# Editing a minibinder against a bacterial CheX-like protein

The target is a bacterial protein containing a chemotaxis phosphatase CheX-like domain: MNSADYKQLLKKAIIETIENLAFIQLIEAEDPRAFDSGPGYSQDMLSVYMPVKSEYGILIMSASNAILKETARNIFALEPDAEIGENVINDTVSELLNTVSGQFMRSLTPKDEFYELGLPVVGTFDLSNVNGESVSCAFETEHGDKLFISYIRISK

The starting design is a 90-residue minibinder: GLTLREIAKKLLEEAIKAAEKKLSKILDELGVEQKEFKKKFDKNADFHRDQVDDRNIRSKADVDKLVDKLKGRLISVVRKLVKDAKKALQ

Backbone model:
Amino acid sequence: MNSADYKQLLKKAIIETIENLAFIQLIEAEDPRAFDSGPGYSQDMLSVYMPVKSEYGILIMSASNAILKETARNIFALEPDAEIGENVINDTVSELLNTVSGQFMRSLTPKDEFYELGLPVVGTFDLSNVNGESVSCAFETEHGDKLFISYIRISK
Amino acid sequence: GLTLREIAKKLLEEAIKAAEKKLSKILDELGVEQKEFKKKFDKNADFHRDQVDDRNIRSKADVDKLVDKLKGRLISVVRKLVKDAKKALQ
């Protein structure tokens, strides 16, 4: 399986997850690195990462606060104007990555093989000592809210 | 006996049937054609069925937590589809 195949599976997993959990349509952005170039990206984004079985690596996601608030309202069936605290946002980004990871790993893993998801950790994953191949996808909503996801295959 | 995962699947199916009946009742009261909204509900329900296969289920408490989360998502799908149906009447 080549990098384009991994990227297509990752893209499908995140789009389906966000549409089914948040009822938000994602539009793929052409350049993921544009998401790191402005203050708005850093200011309104929450990052989460999750190790998957060592032979599959790390999933990393960053999502804008607006996407996370809408997702939280839907996951917890909240009123449209409900105030959403930081703990609920952290739980929401973790649940999002759990769900995406399940969809992605199921699509990636042959039926006769096993995979195991790690635990999501809210925060930025340190890439300074990681060797491996990566694929990345970036998205926007119709309102310009941003989402970034990356999968890094760690070499043994 | 049933495994913990099989129990979770059965409880989710009961919740899906209940949510579908609630959706059908509301759509009927609104006088809206139901076929397209039921298709959207079924597609969303299938997405949540897949979640039972992905989660680590080690105890009865894990079953209860997972099913409660999935029930909440079904409530939200019904609310969304009812909102869409009301907009279609405008």
């Amino acid at each position: 399986m080549n990098s384009a195949d991994y990227k297509q599976l990752l893209k499908k997993a995140i789009i389906e997850t966000i549409e089914n959990l948040a009822f938000i349509q994602l539009i793929e952005a052409e350049d993921p690195r544009a998401f790191d170039s402005g203050p708005g990206y850093s200011q309104d984004m929450l990052s989460v990462y999750m190790p998957v079985k060592s032979e599959y690596g790390i999933l990393i996601m960053s999502a804008s606060n607006a996407i996370l608030k809408e997702t939280a309202r839907n996951i917890f069936a909240l009123e449209p104007d409900a105030e959403i605290g930081e703990n609920v946002i952290n739980d929401t980004v973790s649940e999002l990555l759990n769900t995406v990871s399940g969809q992605f790993m199921r699509s990636l893993t042959p039926k006769d093989e096993f995979y195991e998801l790690g635990l999501p950790v809210v925060g930025t994953f340190d890439l300074s000592n990681v060797n491996g191949e990566s694929v990345s996808c970036a998205f926007e909503t119709e309102h310009g809210d941003k989402l970034f996801i990356s999968y890094i295959r760690i070499s043994k | 006996g049933l495994t913990l995962r099989e129990i979770a699947k059965k409880l989710l199916e009961e919740a899906i049937k209940a949510a579908e009946k609630k959706l059908s009742k509301i759509l009927d009261e609104l006088g809206v054609e139901q076929k397209e909204f039921k298709k959207k509900f079924d597609k969303n329900a299938d997405f949540h069925r897949d979640q039972v296969d992905d989660r680590n289920i080690r105890s009865k408490a894990d079953v209860d937590k997972l099913v409660d989360k999935l029930k909440g998502r079904l409530i939200s799908v019904v609310r969304k589809l009812v909102k869409d149906a009301k907009k279609a009447l405008q």

The binder's second and third helices, and the loop between them, face a mostly helical site. There the target offers nonpolar Leu21, Phe23 and Ala77, polar Asn20, Thr99 and Gln103, and charged Glu95 and Arg106. All structures and effects on binding here are computed, not measured. Each variant is compared with the reference, the best design so far, and edits always name binder residues.

## D50W + Q51E + V77T

Binder Asp50 forms a salt bridge with target Arg106, Gln51 grazes target Thr99 and Gln103, and Val77 rests against target Phe23. How does replacing them together fare?

Result: A predicted loss. Glu51 hydrogen-bonds to Thr99, but Trp50 loses the bridge and polar Thr77 only brushes Phe23. Either loss could be responsible.

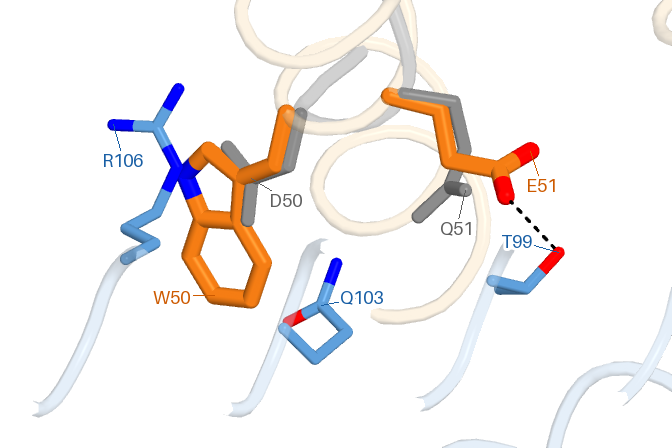
D50W and Q51E near target Thr99, Gln103 and Arg106, with old side chains gray, new ones orange and target residues blue. In every panel, a dashed line is a polar contact in that particular model; the text counts only contacts that most of the models share.

## F47M + R55W + R58D

Binder Phe47 nestles among target Glu16, Thr17, Asn20, Leu21, Thr99 and Gln103. Arg55 bonds to target Glu95 and Thr99, while Arg58 has no lasting partner. What do these edits do?

Result: The modelled interaction gets weaker. Met47 covers less of the ring's patch, and neither Trp55 nor Asp58 holds the target. Lost packing and a lost salt bridge may both count.

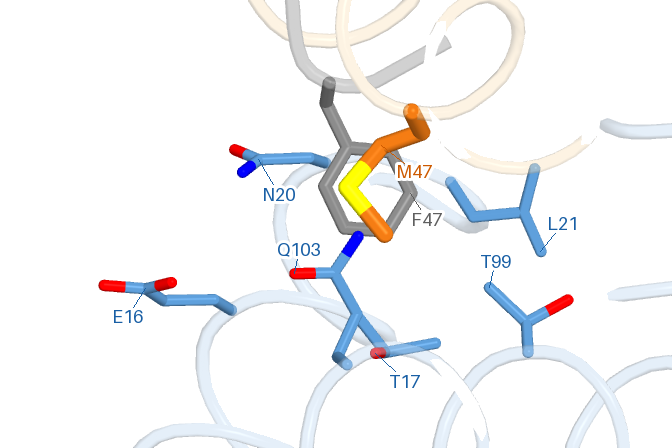
F47M among target Glu16, Thr17, Asn20, Leu21, Thr99 and Gln103.

## K43R + N44D + F47K

Binder Lys43 skims target Asn20, Asn44 hydrogen-bonds to it, and Phe47 fills the adjoining patch. How does a more charged stretch do?

Result: A large predicted loss, with no reliable placement of the binder. Putting charge where a ring was enclosed could be costly, but there are no contacts to confirm it.

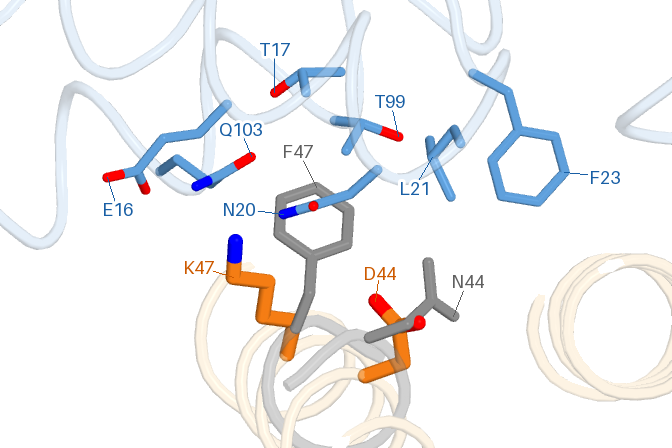
F47K and N44D beside the target surface around Asn20, Leu21 and Gln103.

## R79M

Binder Arg79 lies against target Ala77 and hydrogen-bonds to its backbone. What happens with methionine?

Result: Predicted affinity decreases. Met79 makes no stable contact, probably because it cannot donate the hydrogen bond that tethered arginine.

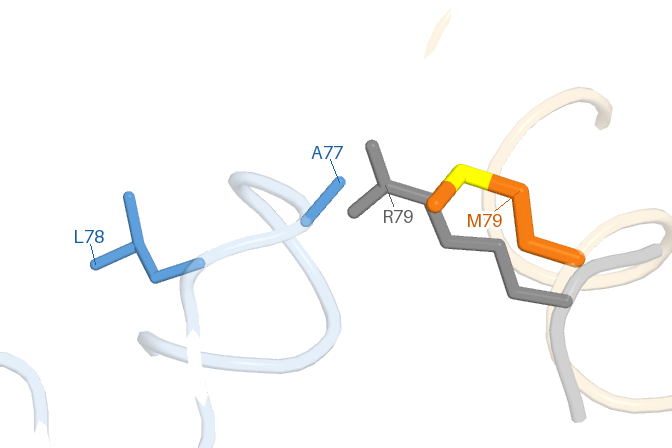
R79M near target Ala77 and Leu78.

## D50L + Q51S + R79H

Binder Asp50 pairs with target Arg106, Gln51 grazes target Thr99 and Gln103, and Arg79 holds target Ala77. Where does this combination land?

Result: Far behind in the prediction. Leu50 touches Arg106 without a bridge, Ser51 just reaches target Glu95, and His79 loses contact. Binder Lys69 gains a bridge to target Asp91, apparently too little to offset the missing anchors.

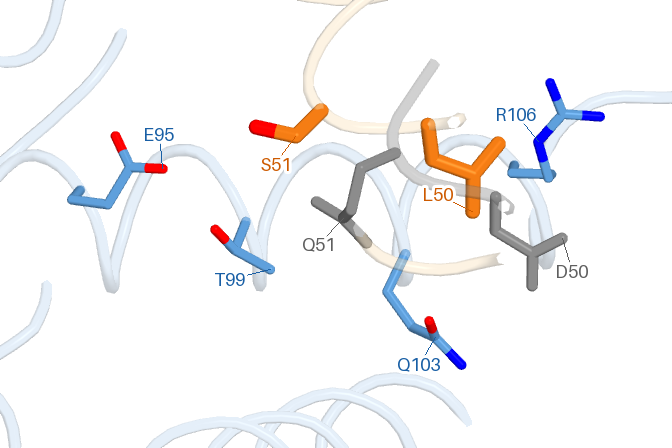
D50L and Q51S near target Glu95, Thr99, Gln103 and Arg106.

## Q51E

Binder Gln51 sits only lightly against target Thr99 and Gln103. What does an acid do on its own?

Result: It is predicted to be tolerated, and the reference stays. Glu51 hydrogen-bonds to Thr99 but approaches negative target Glu95, so the effects may cancel. The first variant's loss therefore more likely involves D50W or V77T.

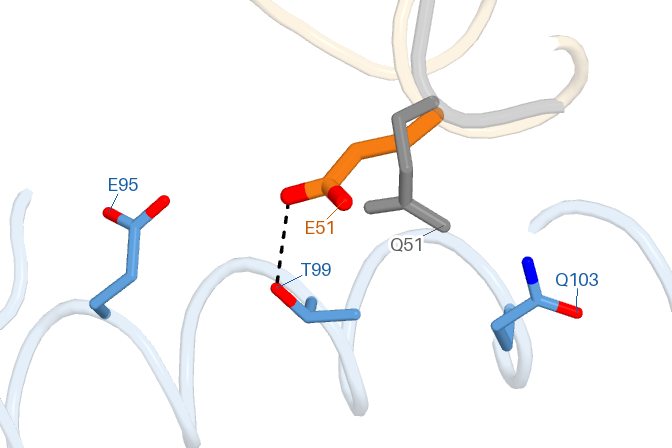
Q51E near target Glu95, Thr99 and Gln103.

## G72N

Binder Gly72, in the third helix, hardly meets target Asn74, Ile75 and Ala77. What follows from adding a side chain?

Result: A large predicted gain, making this the reference. Asn72 settles against target Phe76 and Ala77. Elsewhere, binder Arg58 bridges to target Glu116 and binder Arg73 bonds to target Thr99. The side chain probably fills a gap, and removing glycine may steady the helix.

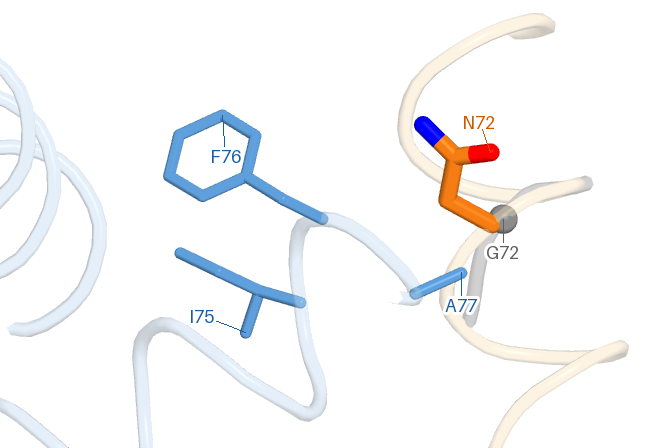
G72N beside target Ile75, Phe76 and Ala77.

## H48F + V77E + K80R

Binder His48 brushes target Asn20 and Leu21, while Val77 and Lys80 lean on target Phe23. How do these replacements compare?

Result: They are predicted to be very damaging. Each new residue keeps its predecessor's contacts, so these leave the loss unexplained. Glu77's charge beside a nonpolar ring is one possibility.

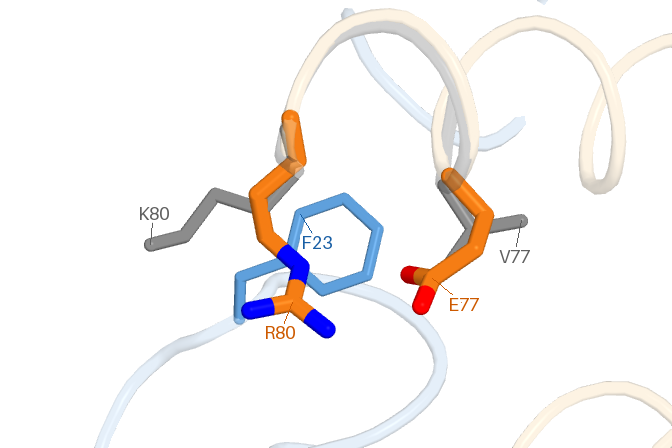
K80R and V77E around target Phe23.

## D50R + D54N + V77L

Binder Asp50 and Asp54 both bridge to target Arg106. Asp54 also meets target Gly102 and Tyr115, and Val77 touches target Phe23. What comes of exchanging both acids and enlarging the valine?

Result: The variant comes out ahead in the prediction and becomes the reference, retaining G72N. Arg50 bridges to target Glu16, Asn54 hydrogen-bonds to target Gln103 and Tyr115, and Leu77 stays on Phe23. The Arg106 bridges seem replaceable, though no single edit can yet be credited.

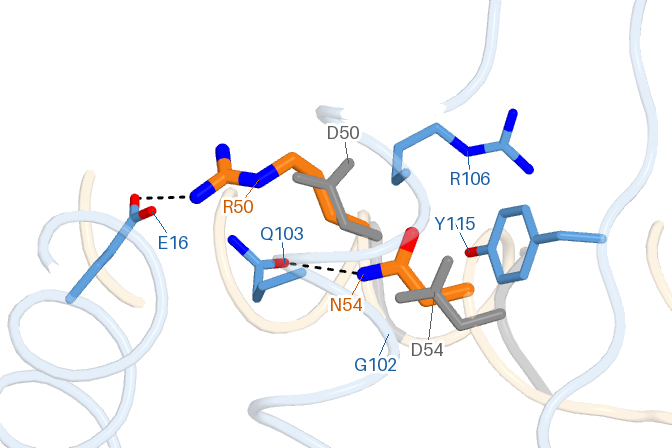
D54N and D50R near target Glu16, Gly102, Gln103, Arg106 and Tyr115.

## N44F + R50E + N56D

Binder Asn44 hydrogen-bonds to target Asn20, Arg50 pairs with target Glu16, and Asn56 bonds to the backbone of target Leu117. What is the effect of this trio?

Result: Predicted affinity falls. Phe44 moves to target Phe23, Glu50 bridges to target Arg106, and Asp56 loses contact. Neither phenylalanine nor aspartate can donate hydrogen bonds as an amide does, which may outweigh the new contacts.

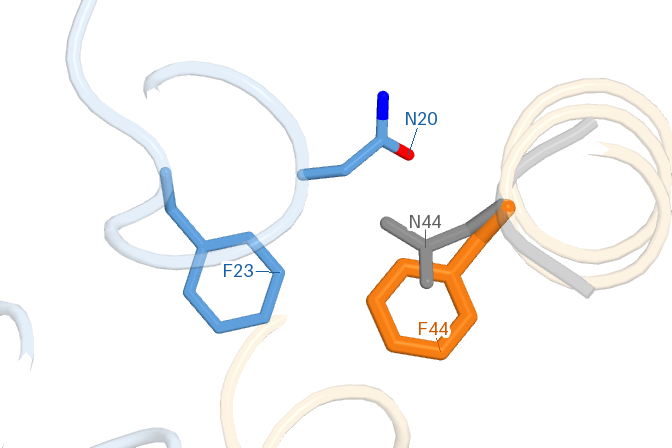
N44F near target Asn20 and Phe23.

## K69H + N72Q + K80P

Binder Lys69 bridges to target Glu95, Asn72 contacts target Phe76 and Ala77, and Lys80 lies on target Phe23. How does the third helix respond?

Result: The modelled interaction gets much weaker. His69 scarcely reaches Glu95, and Gln72 keeps only Phe76. Pro80 still meets Phe23, but proline may distort the helix.

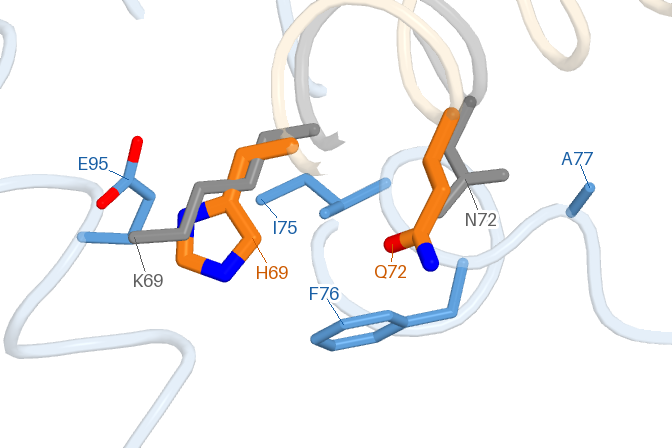
N72Q and K69H near target Ile75, Phe76, Ala77 and Glu95.

## F47I + R58L + R79W

Binder Phe47 occupies its patch by target Asn20, Arg58 pairs with target Glu116, and Arg79 bonds to target Ala77. What happens with these hydrophobic substitutes?

Result: A steep predicted loss, and no trustworthy bound arrangement emerges. Removing the ring and both arginines may take away too much at once, but their shares cannot be separated.

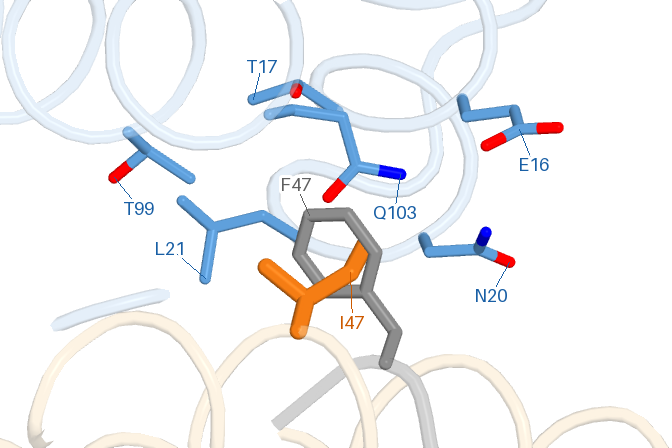
F47I among target Glu16, Thr17, Asn20, Leu21, Thr99 and Gln103.

## R50Q

Binder Arg50 forms a salt bridge with target Glu16. How much does its charge matter?

Result: Predicted affinity is about unchanged, and Arg50 is kept. Gln50 hydrogen-bonds to target Gln103 instead, suggesting that another polar contact can stand in for this bridge.

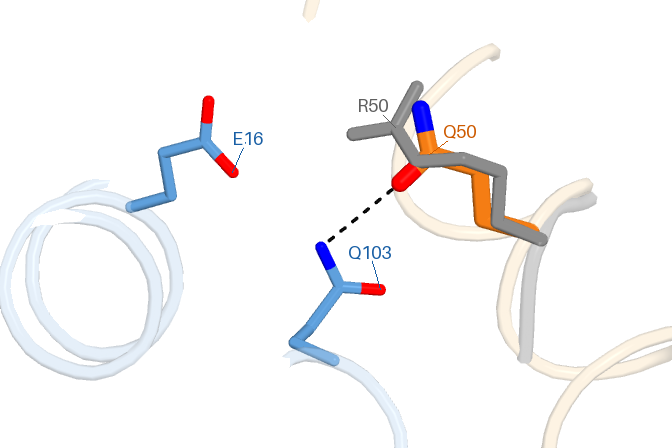
R50Q near target Glu16 and Gln103.

## N54D

Binder Asn54 sits against target Gly102 and bonds to target Gln103 and Tyr115. What does restoring aspartate do?

Result: It comes out behind in the prediction. Asp54 regains the bridge to target Arg106 but loses the Gln103 bond. The neutral amide seems better suited here, which suggests that D54N contributed to the earlier predicted gain.

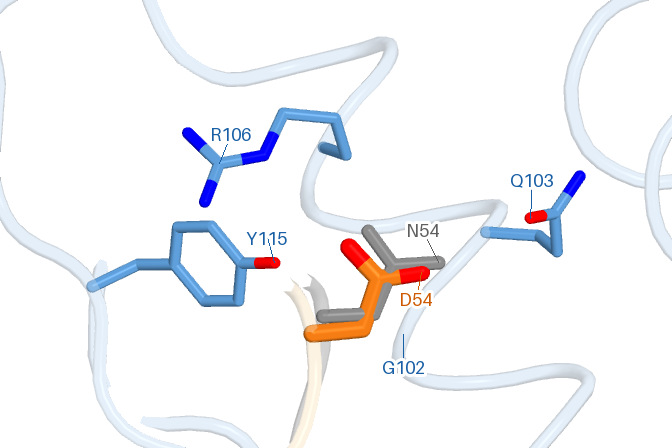
N54D near target Gly102, Gln103, Arg106 and Tyr115.

## F47M + N54K + K69V

Binder Phe47 and Asn54 both contact target Gln103, among other residues, and Lys69 pairs with target Glu95. How does this set fare?

Result: Predicted affinity drops sharply, and the binder cannot be placed with confidence. Valine cannot form a salt bridge, and Lys54 might repel target Arg106, but both explanations are conjecture.

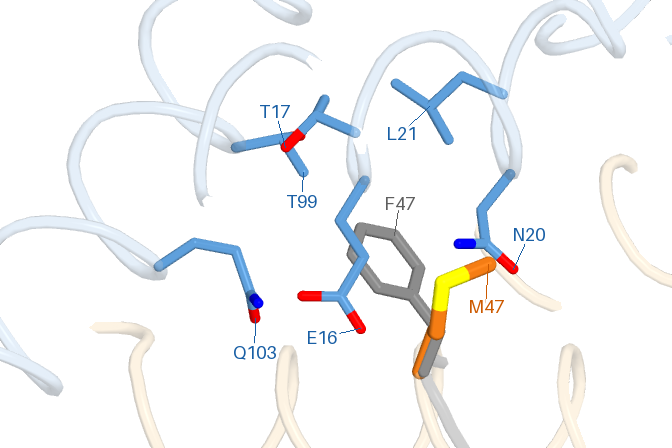
F47M near target Thr17, Asn20 and Gln103, with the variant overlaid on the earlier design's pose.

## K9R

Binder Lys9, in the first helix, has no lasting target contact. Does arginine change anything?

Result: The edit is predicted to be neutral and is not kept. Arg9 also stays clear of the target and preserves the charge, which likely explains the indifference.

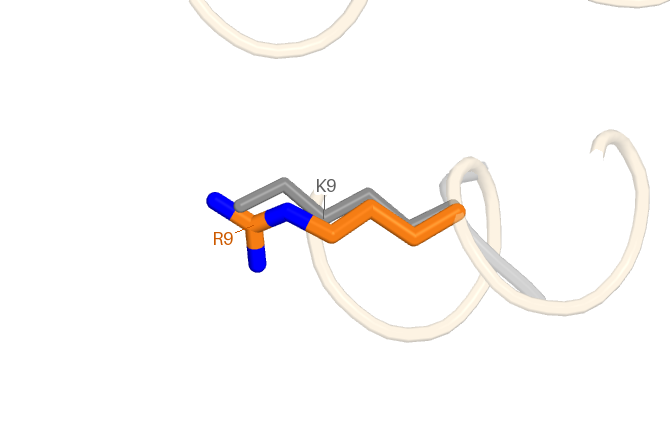
K9R, with no target residue close enough to draw.

## F47M + K69L + N72K

Binder Phe47 spans target Glu16, Thr17, Asn20, Thr99 and Gln103. Lys69 bridges to target Glu95, and Asn72 meets target Phe76 and Ala77. What do these edits yield?

Result: A heavy predicted loss. Met47 touches only Thr17, Asn20 and target Leu21, and Leu69 meets Phe76 and Glu95 without a bridge. Lys72 keeps asparagine's contacts, so suspicion falls on the other edits.

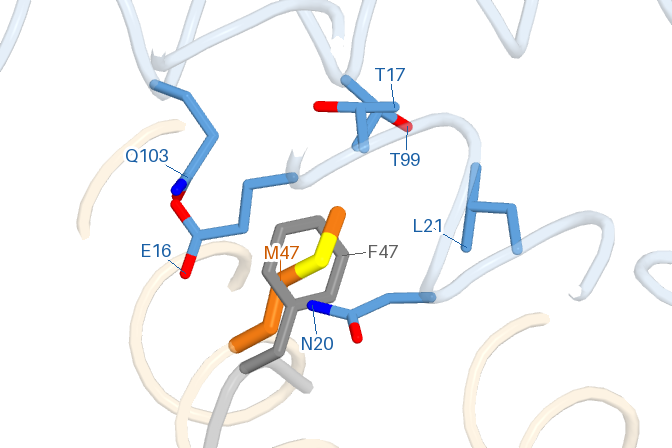
F47M among target Glu16, Thr17, Asn20, Leu21, Thr99 and Gln103.

## N72K

Binder Asn72 rests against target Phe76 and Ala77. What does lysine do alone?

Result: The modelled interaction holds about level, and Asn72 stays. Lys72 covers the same residues, so occupying this space probably matters more than having an amide. This points to F47M, K69L or both in the preceding loss.

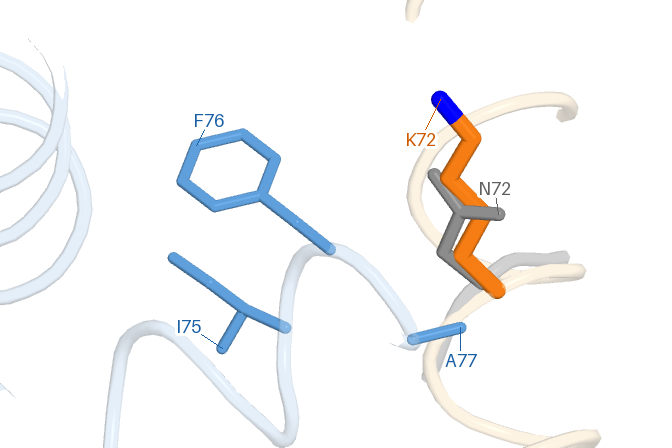
N72K beside target Ile75, Phe76 and Ala77.

## What this target wants from a binder

The best design carries D50R + D54N + G72N + V77L and is far ahead of the start in the prediction: GLTLREIAKKLLEEAIKAAEKKLSKILDELGVEQKEFKKKFDKNADFHRRQVDNRNIRSKADVDKLVDKLKNRLISLVRKLVKDAKKALQ

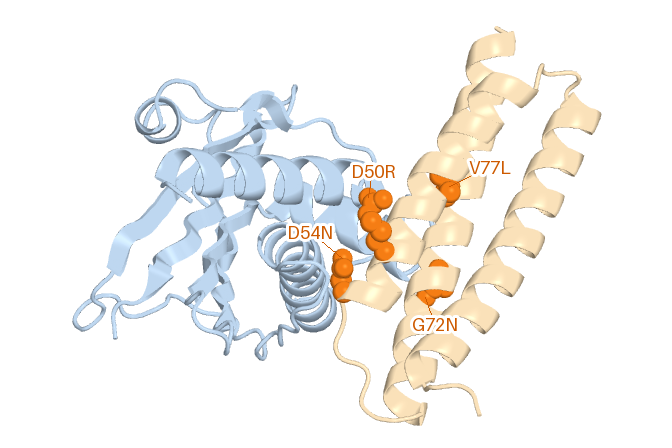
The final complex, with the target pale blue, the binder pale orange and changed side chains as orange spheres.

The predictions favor a side chain at binder position 72, asparagine or lysine, against target Phe76 and Ala77. They prefer asparagine to aspartate at binder 54, beside target Gln103 and Tyr115, and arginine to methionine at binder 79, for the backbone of target Ala77. Binder 50 accepts arginine or glutamine.

Combined edits give less certain guidance. They favor keeping binder Phe47 in its broad patch, the amides of binder Asn44 and Asn56 by target Asn20 and Leu117, and a nonpolar binder residue 77 on target Phe23. They also favor positive charge at binder 55 and 69 for target Glu95, and at binder 58 for target Glu116.

The predictions argue against leaving glycine at binder 72 and, more tentatively, against replacing the Phe47 ring, trading polar anchors for hydrophobic side chains, or putting proline in the third helix.